The target is a cytidine deaminase from Roseimaritima: MPAPQPSPPQLAELIDAALDARRRAYAPYSRFAVGAAIRTVGGQIFQGCNVENASSGVGICAERTAGVAAVAAGEQEWQAIAIALRGGGTPCGVCRQFLSEFAAELTVISVDAAAPEHPYRVFQLAELYPHGFTRRDLAPSATSATSPPGDPPRNRS

The starting binder is a nanobody: QVQLQESGGGLVQAGSSLRLACAATGSISSVSTMGWYRQAPGKQRGMVAIIARFGITSYADSVKGRFTISRDNAKNTVYLQMNSLKPEDTATYYCHAIVRTRLFNVLRSSDYWGQGTQVTVSS

Co-folded model of the target and the binder:
């Protein structure tokens, strides 16, 4: 069942948690700190921040940090995520795929951490990541039949 | 534990102003969101205004433009400036605080409420 959107108090709390988590980011190479906070369907909040590495492929984004914390605590159904960074922004493609595994309908809140009033925008994950790779794309009955010209390929394998 | 102490209520005429204050004491380093809720007789308690630690605010539609919430994080005190008061604003006003604590890999939230302070707006 789809989760209701956060109420105004819940939204404020979630944004605050993302801003708080951002303060703990480990971003010495890019100097670009990101914080994230996930609200589960049950109302718990899990925070995360980006953790960079000298080898850039080893780093982990704030969204995935928050998500793995939630899963490790046994929480796999998510209502919303707030993401706080300078200038605002939306998840990268890797993080969009990650989030889509756990929530078909996820409210995504993009927070400008640098502005004094912390303006924010609200998206649904499906707006940001339409036609994402899902477990249905792993089904054995999927065919390799040729699509009409112009159809996109499957976006992951 | 957190205790909330409200002040500033009273009886005023319509069109007047009041300023409510709520101070949080106790384990205050974990206080995240503070705000005001109100309840008139026979009504459900409803949000009036909230302010998060980092300044995000939200207001009930009925008070936008008339009420302003502010917060002194050093004192863990929240203020509600209520201008252009109407008889419909008559209610018991409750301070509310959300305390967040980190327990292992989860952020837990607990709600705390004040005793309430009466605001009565006469015609």
């Amino acid at each position: 069942m789809p989760a209701p959107q956060p109420s105004p108090p819940q939204l404020a709390e979630l944004i605050d948690a993302a801003l708080d988590a951002r303060r703990r980011a480990y971003a010495p190479y890019s100097r670009f700190a990101v914080g994230a906070a996930i609200r589960t369907v049950g109302g718990q909040i899990f925070q995360g921040c980006n953790v960079e590495n000298a080898s850039s492929g080893v780093g982990i984004c704030a969204e995935r940090t928050a998500g793995v914390a939630a899963v490790a605590a046994g929480e796999q159904e998510w209502q919303a995520i707030a993401i706080a960074l300078r200038g605002g922004g939306t998840p990268c493609g890797v993080c969009r795929q990650f989030l889509s595994e756990f929530a078909a309908e996820l409210t995504v809140i993009s927070v400008d951490a640098a502005a004094p009033e912390h303006p924010y925008r609200v998206f649904q994950l499906a707006e940001l990541y339409p036609h994402g790779f899902t477990r249905r794309d792993l089904a054995p009955s999927a065919t390799s039949a040729t699509s009409p010209p112009g159809d996109p390929p499957r976006n992951r394998s | 534990q957190v205790q909330l102490q409200e002040s500033g209520g009273g009886l005023v005429q319509a069109g007047s102003s009041l300023r409510l204050a709520c101070a949080a004491t106790g384990s205050i380093s974990s206080v995240s969101t503070m705000g005001w809720y109100r309840q008139a007789p026979g009504k459900q308690r409803g949000m009036v205004a909230i302010i998060a630690r980092f300044g995000i605010t939200s207001y009930a539609d009925s008070v936008k433009g008339r009420f302003t919430i502010s917060r002194d994080n050093a004192k863990n005190t929240v203020y509600l400036q209520m201008n252009s008061l109407k008889p419909e604003d008559t209610a018991t006003y409750y301070c509310h605080a959300i305390v967040r604590t980190r327990l292992f890999n989860v952020l837990r939230s607990s709600d705390y409420w004040g005793q309430g302070t009466q605001v009565t707006v006469s015609s």

The site centres on a target helix carrying Pro9, Ala12, Glu13, Ile15, Asp16, Leu19, Asp20 and Arg23, with a strand around Ile45 and a loop around His118 nearby. The binder's CDR2 lies against the helix and loop, while its CDR3 reaches both helix and strand. Numbering runs sequentially along each chain and follows no antibody scheme.

All structures and binding effects here come from computational prediction, with no laboratory test behind them. Each round applies swaps to the parent, the best design up to that point.

## Round 1

Does V106G strengthen the binder's hold on the target? Yes, it is predicted to, and the swap is kept. Val106 in CDR3 rests on target Phe46, whereas Gly106 only grazes Gln44, Ile45 and Phe46. Binder Arg108 now packs against target Gln44. Removing a branched side chain may let the loop settle more comfortably along the strand.

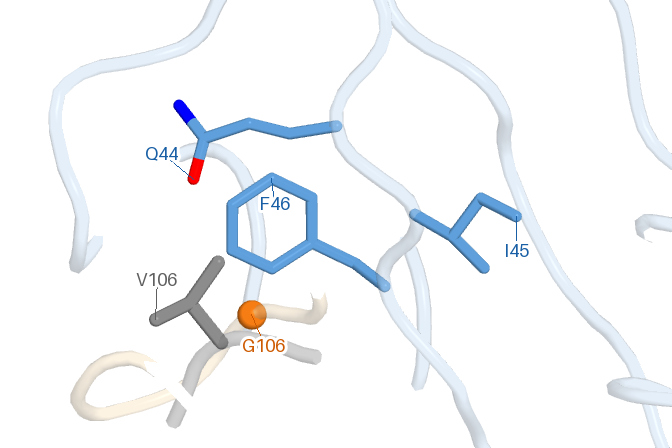
V106G beside target Gln44, Ile45 and Phe46, with the old side chain gray, the new one orange and target residues blue. In every panel, a dashed line is a polar contact in that particular model; the discussion ignores those that don't recur across predictions.

## Round 2

How does predicted affinity change with A52L+L107F? It falls sharply, so the parent stays. Leu52 in CDR2 touches target Asp16 as alanine does, and Phe107 in CDR3 keeps leucine's contacts with target Ile45 and Gln47. However, binder Met47 and Ile50 lose target Pro8 and Pro9, and binder Phe54 loses its backbone hydrogen bond to Asp16. Extra bulk may displace CDR2, though either swap could be responsible.

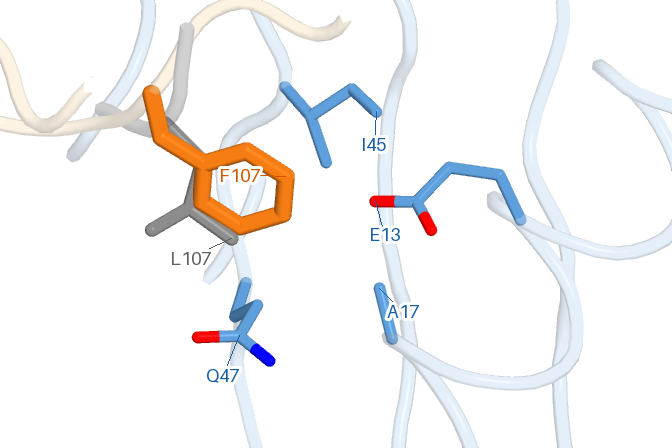
L107F with target Glu13, Ala17, Ile45 and Gln47.

## Round 3

Does F54Y+I56V outperform the parent? Yes, it does in the prediction, and both CDR2 swaps carry forward. Tyr54 keeps the ring's packing on target Asp16, Leu19, Asp20 and Arg23, adding a hydrogen bond to Asp20 and a backbone one to His118. The smaller Val56 still covers target Ala12, Ile15 and His118. Binder Arg53 loses its salt bridge to Asp16. Neither swap can claim the gain alone.

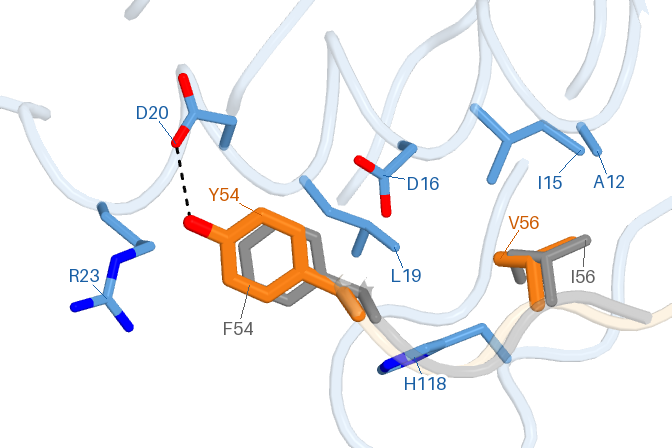
F54Y+I56V among target Ala12, Ile15, Asp16, Leu19, Asp20, Arg23 and His118.

## Round 4

Would ordering Y54K give me a better binder? No, a much worse one is expected, and Tyr54 stays. The model can no longer place the binder with confidence. Lysine might seem suited to target Asp16 and Asp20, but it lacks a flat face to lay across Leu19 and brings positive charge toward Arg23. The ring appears to be an anchor.

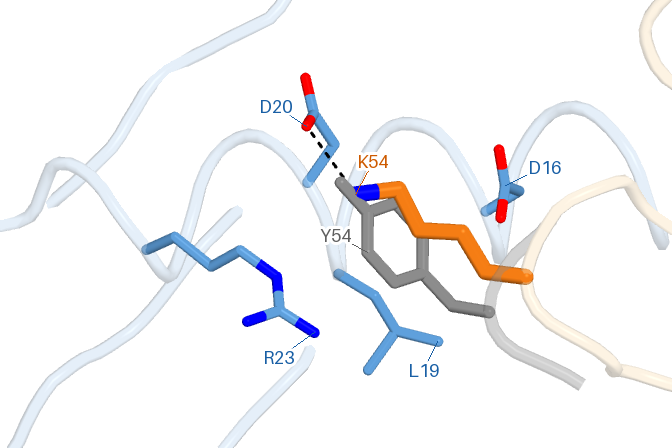
Y54K with target Asp16, Leu19, Asp20 and Arg23.

## Round 5

Should S32N+R53Y go into affinity maturation? No, the pair is predicted to undermine binding and is dropped. In CDR1, Ser32 hydrogen-bonds to target Glu13, while Asn32 bonds to Asp16 instead. Tyr53 preserves arginine's backbone bond to Asp16. Binder Thr33 and Arg100 lose their polar links to Glu13, though Ser109 gains one. That rearrangement, or the loss of positive charge near an acidic helix, may explain the decline.

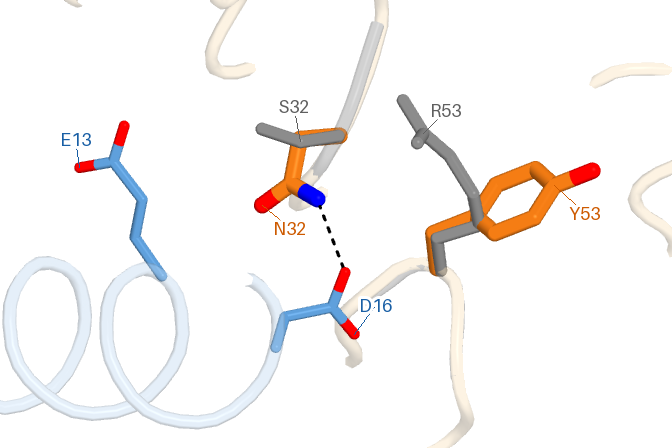
S32N+R53Y near target Glu13 and Asp16.

## Round 6

Is R100N+L107E deleterious to binding? Yes, severely so in the model, and the parent stands. Arg100 in CDR3 forms salt bridges with target Glu13 and Asp16, while Leu107 pairs its backbone with Ile45 and packs on Ile45 and Gln47. Neither replacement holds a stable contact. The pair removes a positive charge and adds a negative one, probably a poor match for this acidic surface.

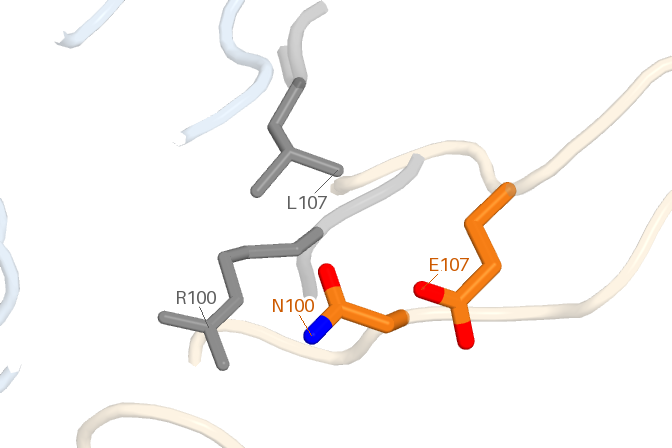
R100N+L107E, with the old binder laid onto the new pose and no target residue close enough to draw.

## Round 7

Does F104L+R108I tighten the binder's grip? No, predicted binding stays roughly where it is, and neither swap is kept. In CDR3, Phe104 only brushes target Phe46 and Ala73, and Arg108 only brushes Gln44. Their replacements make no lasting contact, so these light touches seem to contribute little.

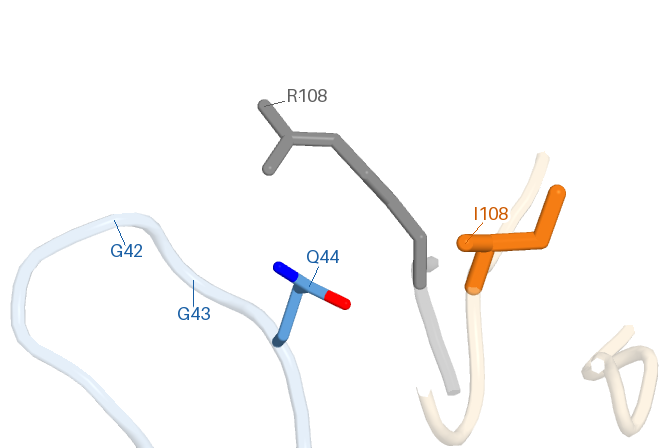
R108I beside target Gly42, Gly43 and Gln44.

## Round 8

What happens to predicted affinity with R100H+N105G? It rises, and this becomes the parent. His100 gives up arginine's salt bridges but hydrogen-bonds to target Glu13 and packs against it. Gly105, like asparagine, just skims target Phe46. Binder Ser109 also bonds to Glu13 as Ser32 and Thr33 lose their bonds to it. Position 100 evidently does not need arginine, although the gain could come from histidine's fit or glycine's flexibility.

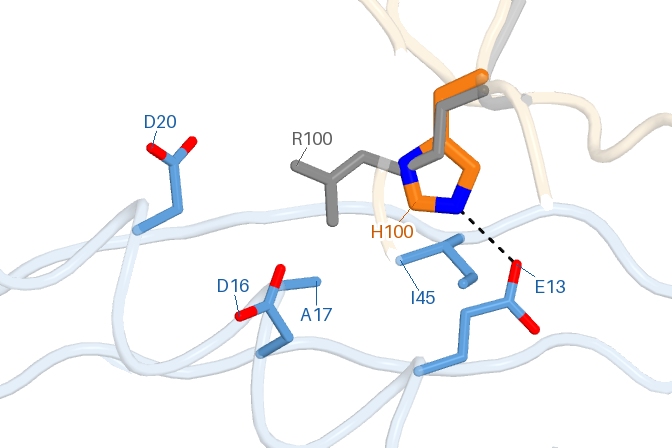
R100H with target Glu13, Asp16, Ala17, Asp20 and Ile45.

## Round 9

Does T33V+A52N beat the parent at binding? Yes, it is computed to, and both swaps are adopted. Val33 in CDR1 packs on target Ala12 and Glu13, as threonine does. Where Ala52 touches only target Asp16, Asn52 also packs on Ala12 and hydrogen-bonds to its backbone. Binder Ile50 gains target Pro8, and Val56 trades Ala12 for Tyr120. A compact amide plausibly suits a spot so near the helix backbone, but its effect is not isolated.

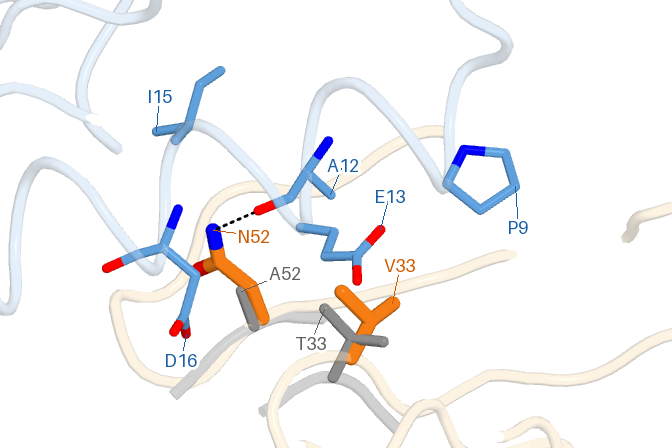
T33V+A52N against target Pro9, Ala12, Glu13, Ile15 and Asp16.

## Round 10

Would I get a better binder by ordering F104L+R108H? No, an equivalent one is expected, so the parent remains. Leu104 grazes target Phe46 and Ala73 just as phenylalanine does. His108 turns a faint touch on target Gln44 into packing and a hydrogen bond. At the interface's edge, such a bond may merely replace one with water.

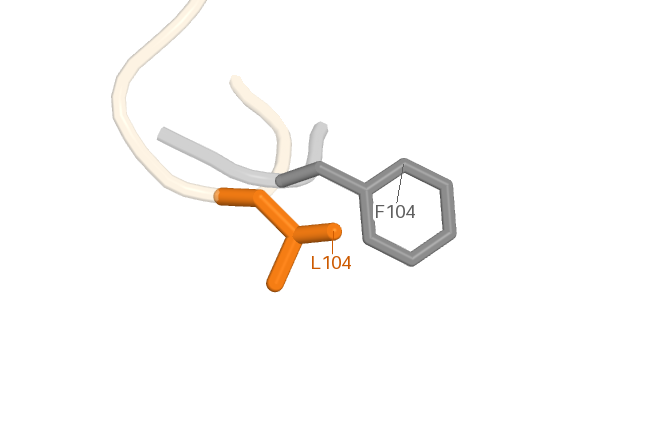
F104L, with no target residue close enough to draw.

## Round 11

Does N52G+G106V belong in affinity maturation? No, it appears to weaken modelled binding and is set aside. Gly52 loses the bond and packing at target Ala12 and scarcely reaches Asp16. Val106 again rests on target Phe46, reversing the swap that helps in round 1. Both changes could contribute to the loss.

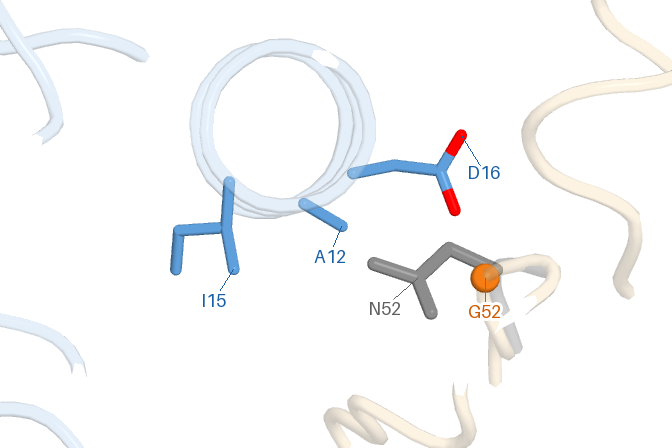
N52G near target Ala12, Ile15 and Asp16.

## Round 12

Is L103T harmful to binding? No, it is predicted to be neutral, and Leu103 stays. Leucine and threonine both make only glancing contact with target Gln44. This CDR3 position seems too peripheral for a smaller, more polar side chain to matter.

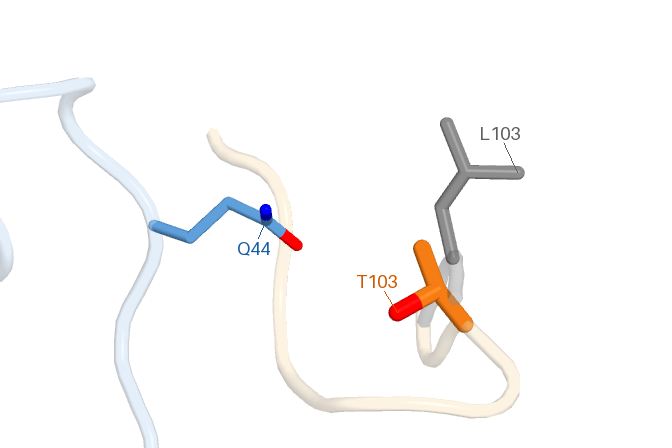
L103T beside target Gln44.

## Round 13

Does G55N+L107R strengthen the hold on the target? No, computed binding is about the same, and the parent is retained. Position 55 in CDR2 barely meets target Glu117 either way. Arg107 keeps the backbone pairing with target Ile45 and exchanges leucine's packing for a salt bridge to Asp20 and a hydrogen bond to Gln47. It also sits near the positive target Arg24, while binder Arg102 loses its own bond to Gln47, so gains and losses may cancel.

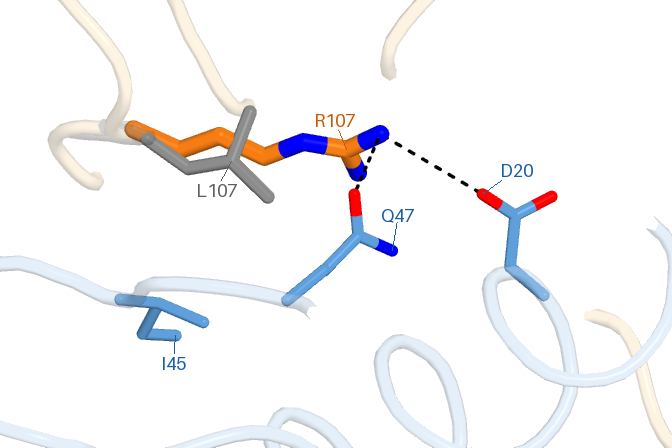
L107R with target Asp20, Ile45 and Gln47.

## Round 14

How does predicted affinity respond to I50V+N52L? It drops steeply, and both swaps are discarded. Shortening Ile50 to valine in CDR2 loses the packing on target Pro8 and Pro9. Leu52 touches target Ile15 and Asp16, but its side chain cannot hydrogen-bond to Ala12. Binder Tyr54 also comes off Asp16 and Leu19. As in round 2, leucine at 52 accompanies a disturbed CDR2.

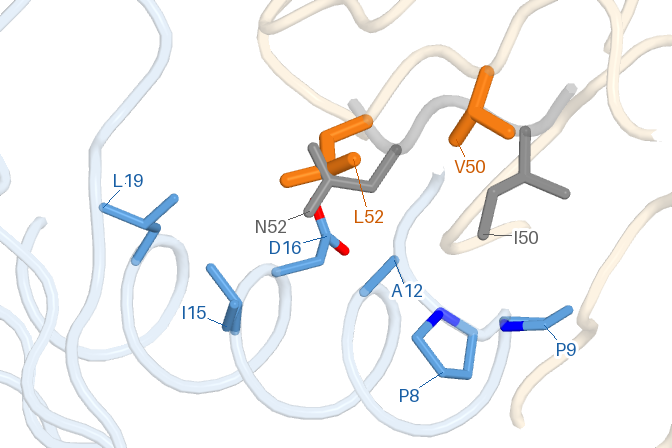
I50V+N52L with target Pro8, Pro9, Ala12, Ile15, Asp16 and Leu19.

## Round 15

Does Y54F+R108H outperform the parent? No, they are predicted to perform alike, so nothing changes. Phe54 loses the hydrogen bond to target Asp20, retains the ring's packing and gains a backbone bond to His118. His108 again bonds to target Gln44. Read alongside rounds 4 and 10, this suggests that the ring at 54 matters much more than its hydroxyl.

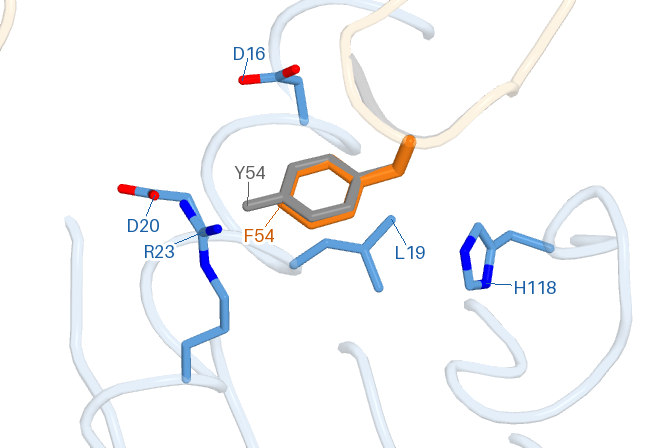
Y54F among target Asp16, Leu19, Asp20, Arg23 and His118.

## Round 16

Would ordering I50Y+N52W get me a better binder? No, the prediction is for a far worse one, and the parent holds. Tyr50 leaves target Pro8 and Pro9 and only grazes Ala12. Trp52 packs on target Ala12, Ile15 and His118 but lacks asparagine's hydrogen bond. Binder Tyr54 loses its packing on Asp16, and Val56 loses Ile15. The large rings probably crowd their neighbours off the helix.

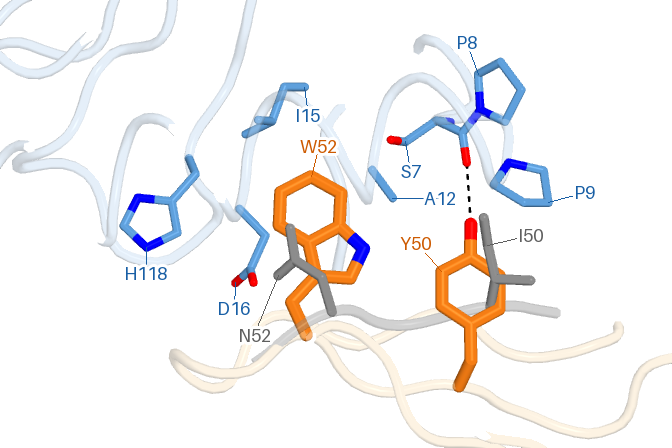
I50Y+N52W with target Pro8, Pro9, Ala12, Ile15, Asp16 and His118.

## Round 17

Should V56A+S109R join the maturation set? No, predicted binding suffers, and the pair is left out. Val56 packs on target Ile15, His118 and Tyr120, whereas alanine hardly reaches Ile15 and Glu117. Arg109 in CDR3 replaces serine's hydrogen bond to target Glu13 with a salt bridge, but approaches the like-charged target Arg39. Lost packing, repulsion or both may outweigh the new bridge.

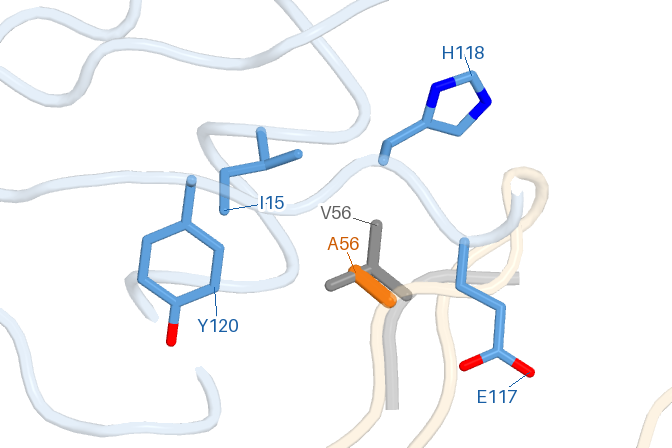
V56A near target Ile15, Glu117, His118 and Tyr120.

## Round 18

Is S32G+N52L deleterious to binding? Yes, strongly so in the prediction, and it is rejected. Gly32 loses the hydrogen bond that serine makes to target Asp16 in this parent. Leu52 touches Asp16 but gives up Ala12, and binder Met47 and Ile50 lose their hold on the target's prolines. Leucine at 52 is never tested alone, but its failure with three different partners makes it the likely cause.

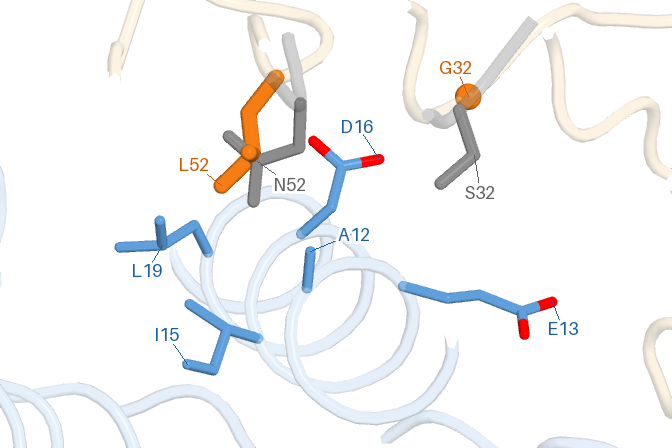
S32G+N52L with target Ala12, Glu13, Ile15, Asp16 and Leu19.

## The design and its target

The best design comes from round 9 and carries T33V+A52N+F54Y+I56V+R100H+N105G+V106G. It is predicted to bind far better than the starting nanobody, with a confidently modelled interface.

Its sequence is: QVQLQESGGGLVQAGSSLRLACAATGSISSVSVMGWYRQAPGKQRGMVAIINRYGVTSYADSVKGRFTISRDNAKNTVYLQMNSLKPEDTATYYCHAIVHTRLFGGLRSSDYWGQGTQVTVSS

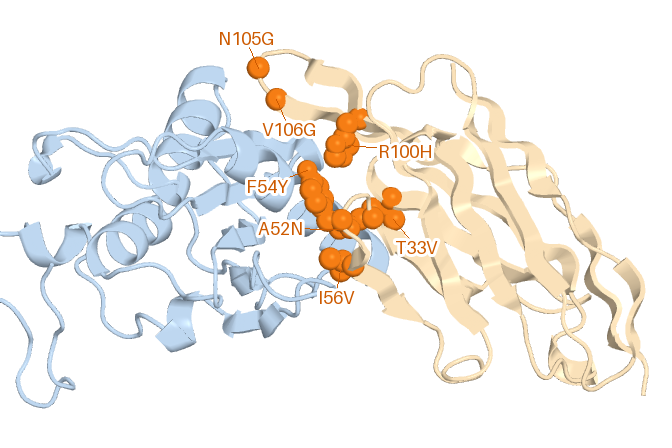
The final complex, with the target pale blue, the binder pale orange and side chains that differ from the start as orange spheres.

The predictions favor a close-fitting CDR2 on the target helix. Binder position 54 wants an aromatic ring, tyrosine or phenylalanine, across target Asp16, Leu19, Asp20 and Arg23. Position 52 does best with a compact residue, especially asparagine bonding to the Ala12 backbone. Medium-sized hydrophobic side chains flank them, with Ile50 on target Pro8 and Pro9, and Val56 on Ile15, His118 and Tyr120.

The target's acidic residues are well served by binder Ser32 and Arg53 at Asp16, Arg53 again at Asp20, and His100 and Ser109 at Glu13. Along the strand, the predictions favor glycine at binder position 106 and backbone pairing from 107 to target Ile45, with leucine or arginine both workable. Binder positions 55, 103, 104 and 108 seem tolerant of the swaps tried.

The clearest things to avoid are lysine at 54 and leucine at 52. Large rings at 50 and 52, shrinking 50, 52 or 56, and glutamate at 107 also look unfavorable, though each is seen only in combination. Throughout, an added salt bridge or hydrogen bond appears to count for less than keeping CDR2 seated on the helix.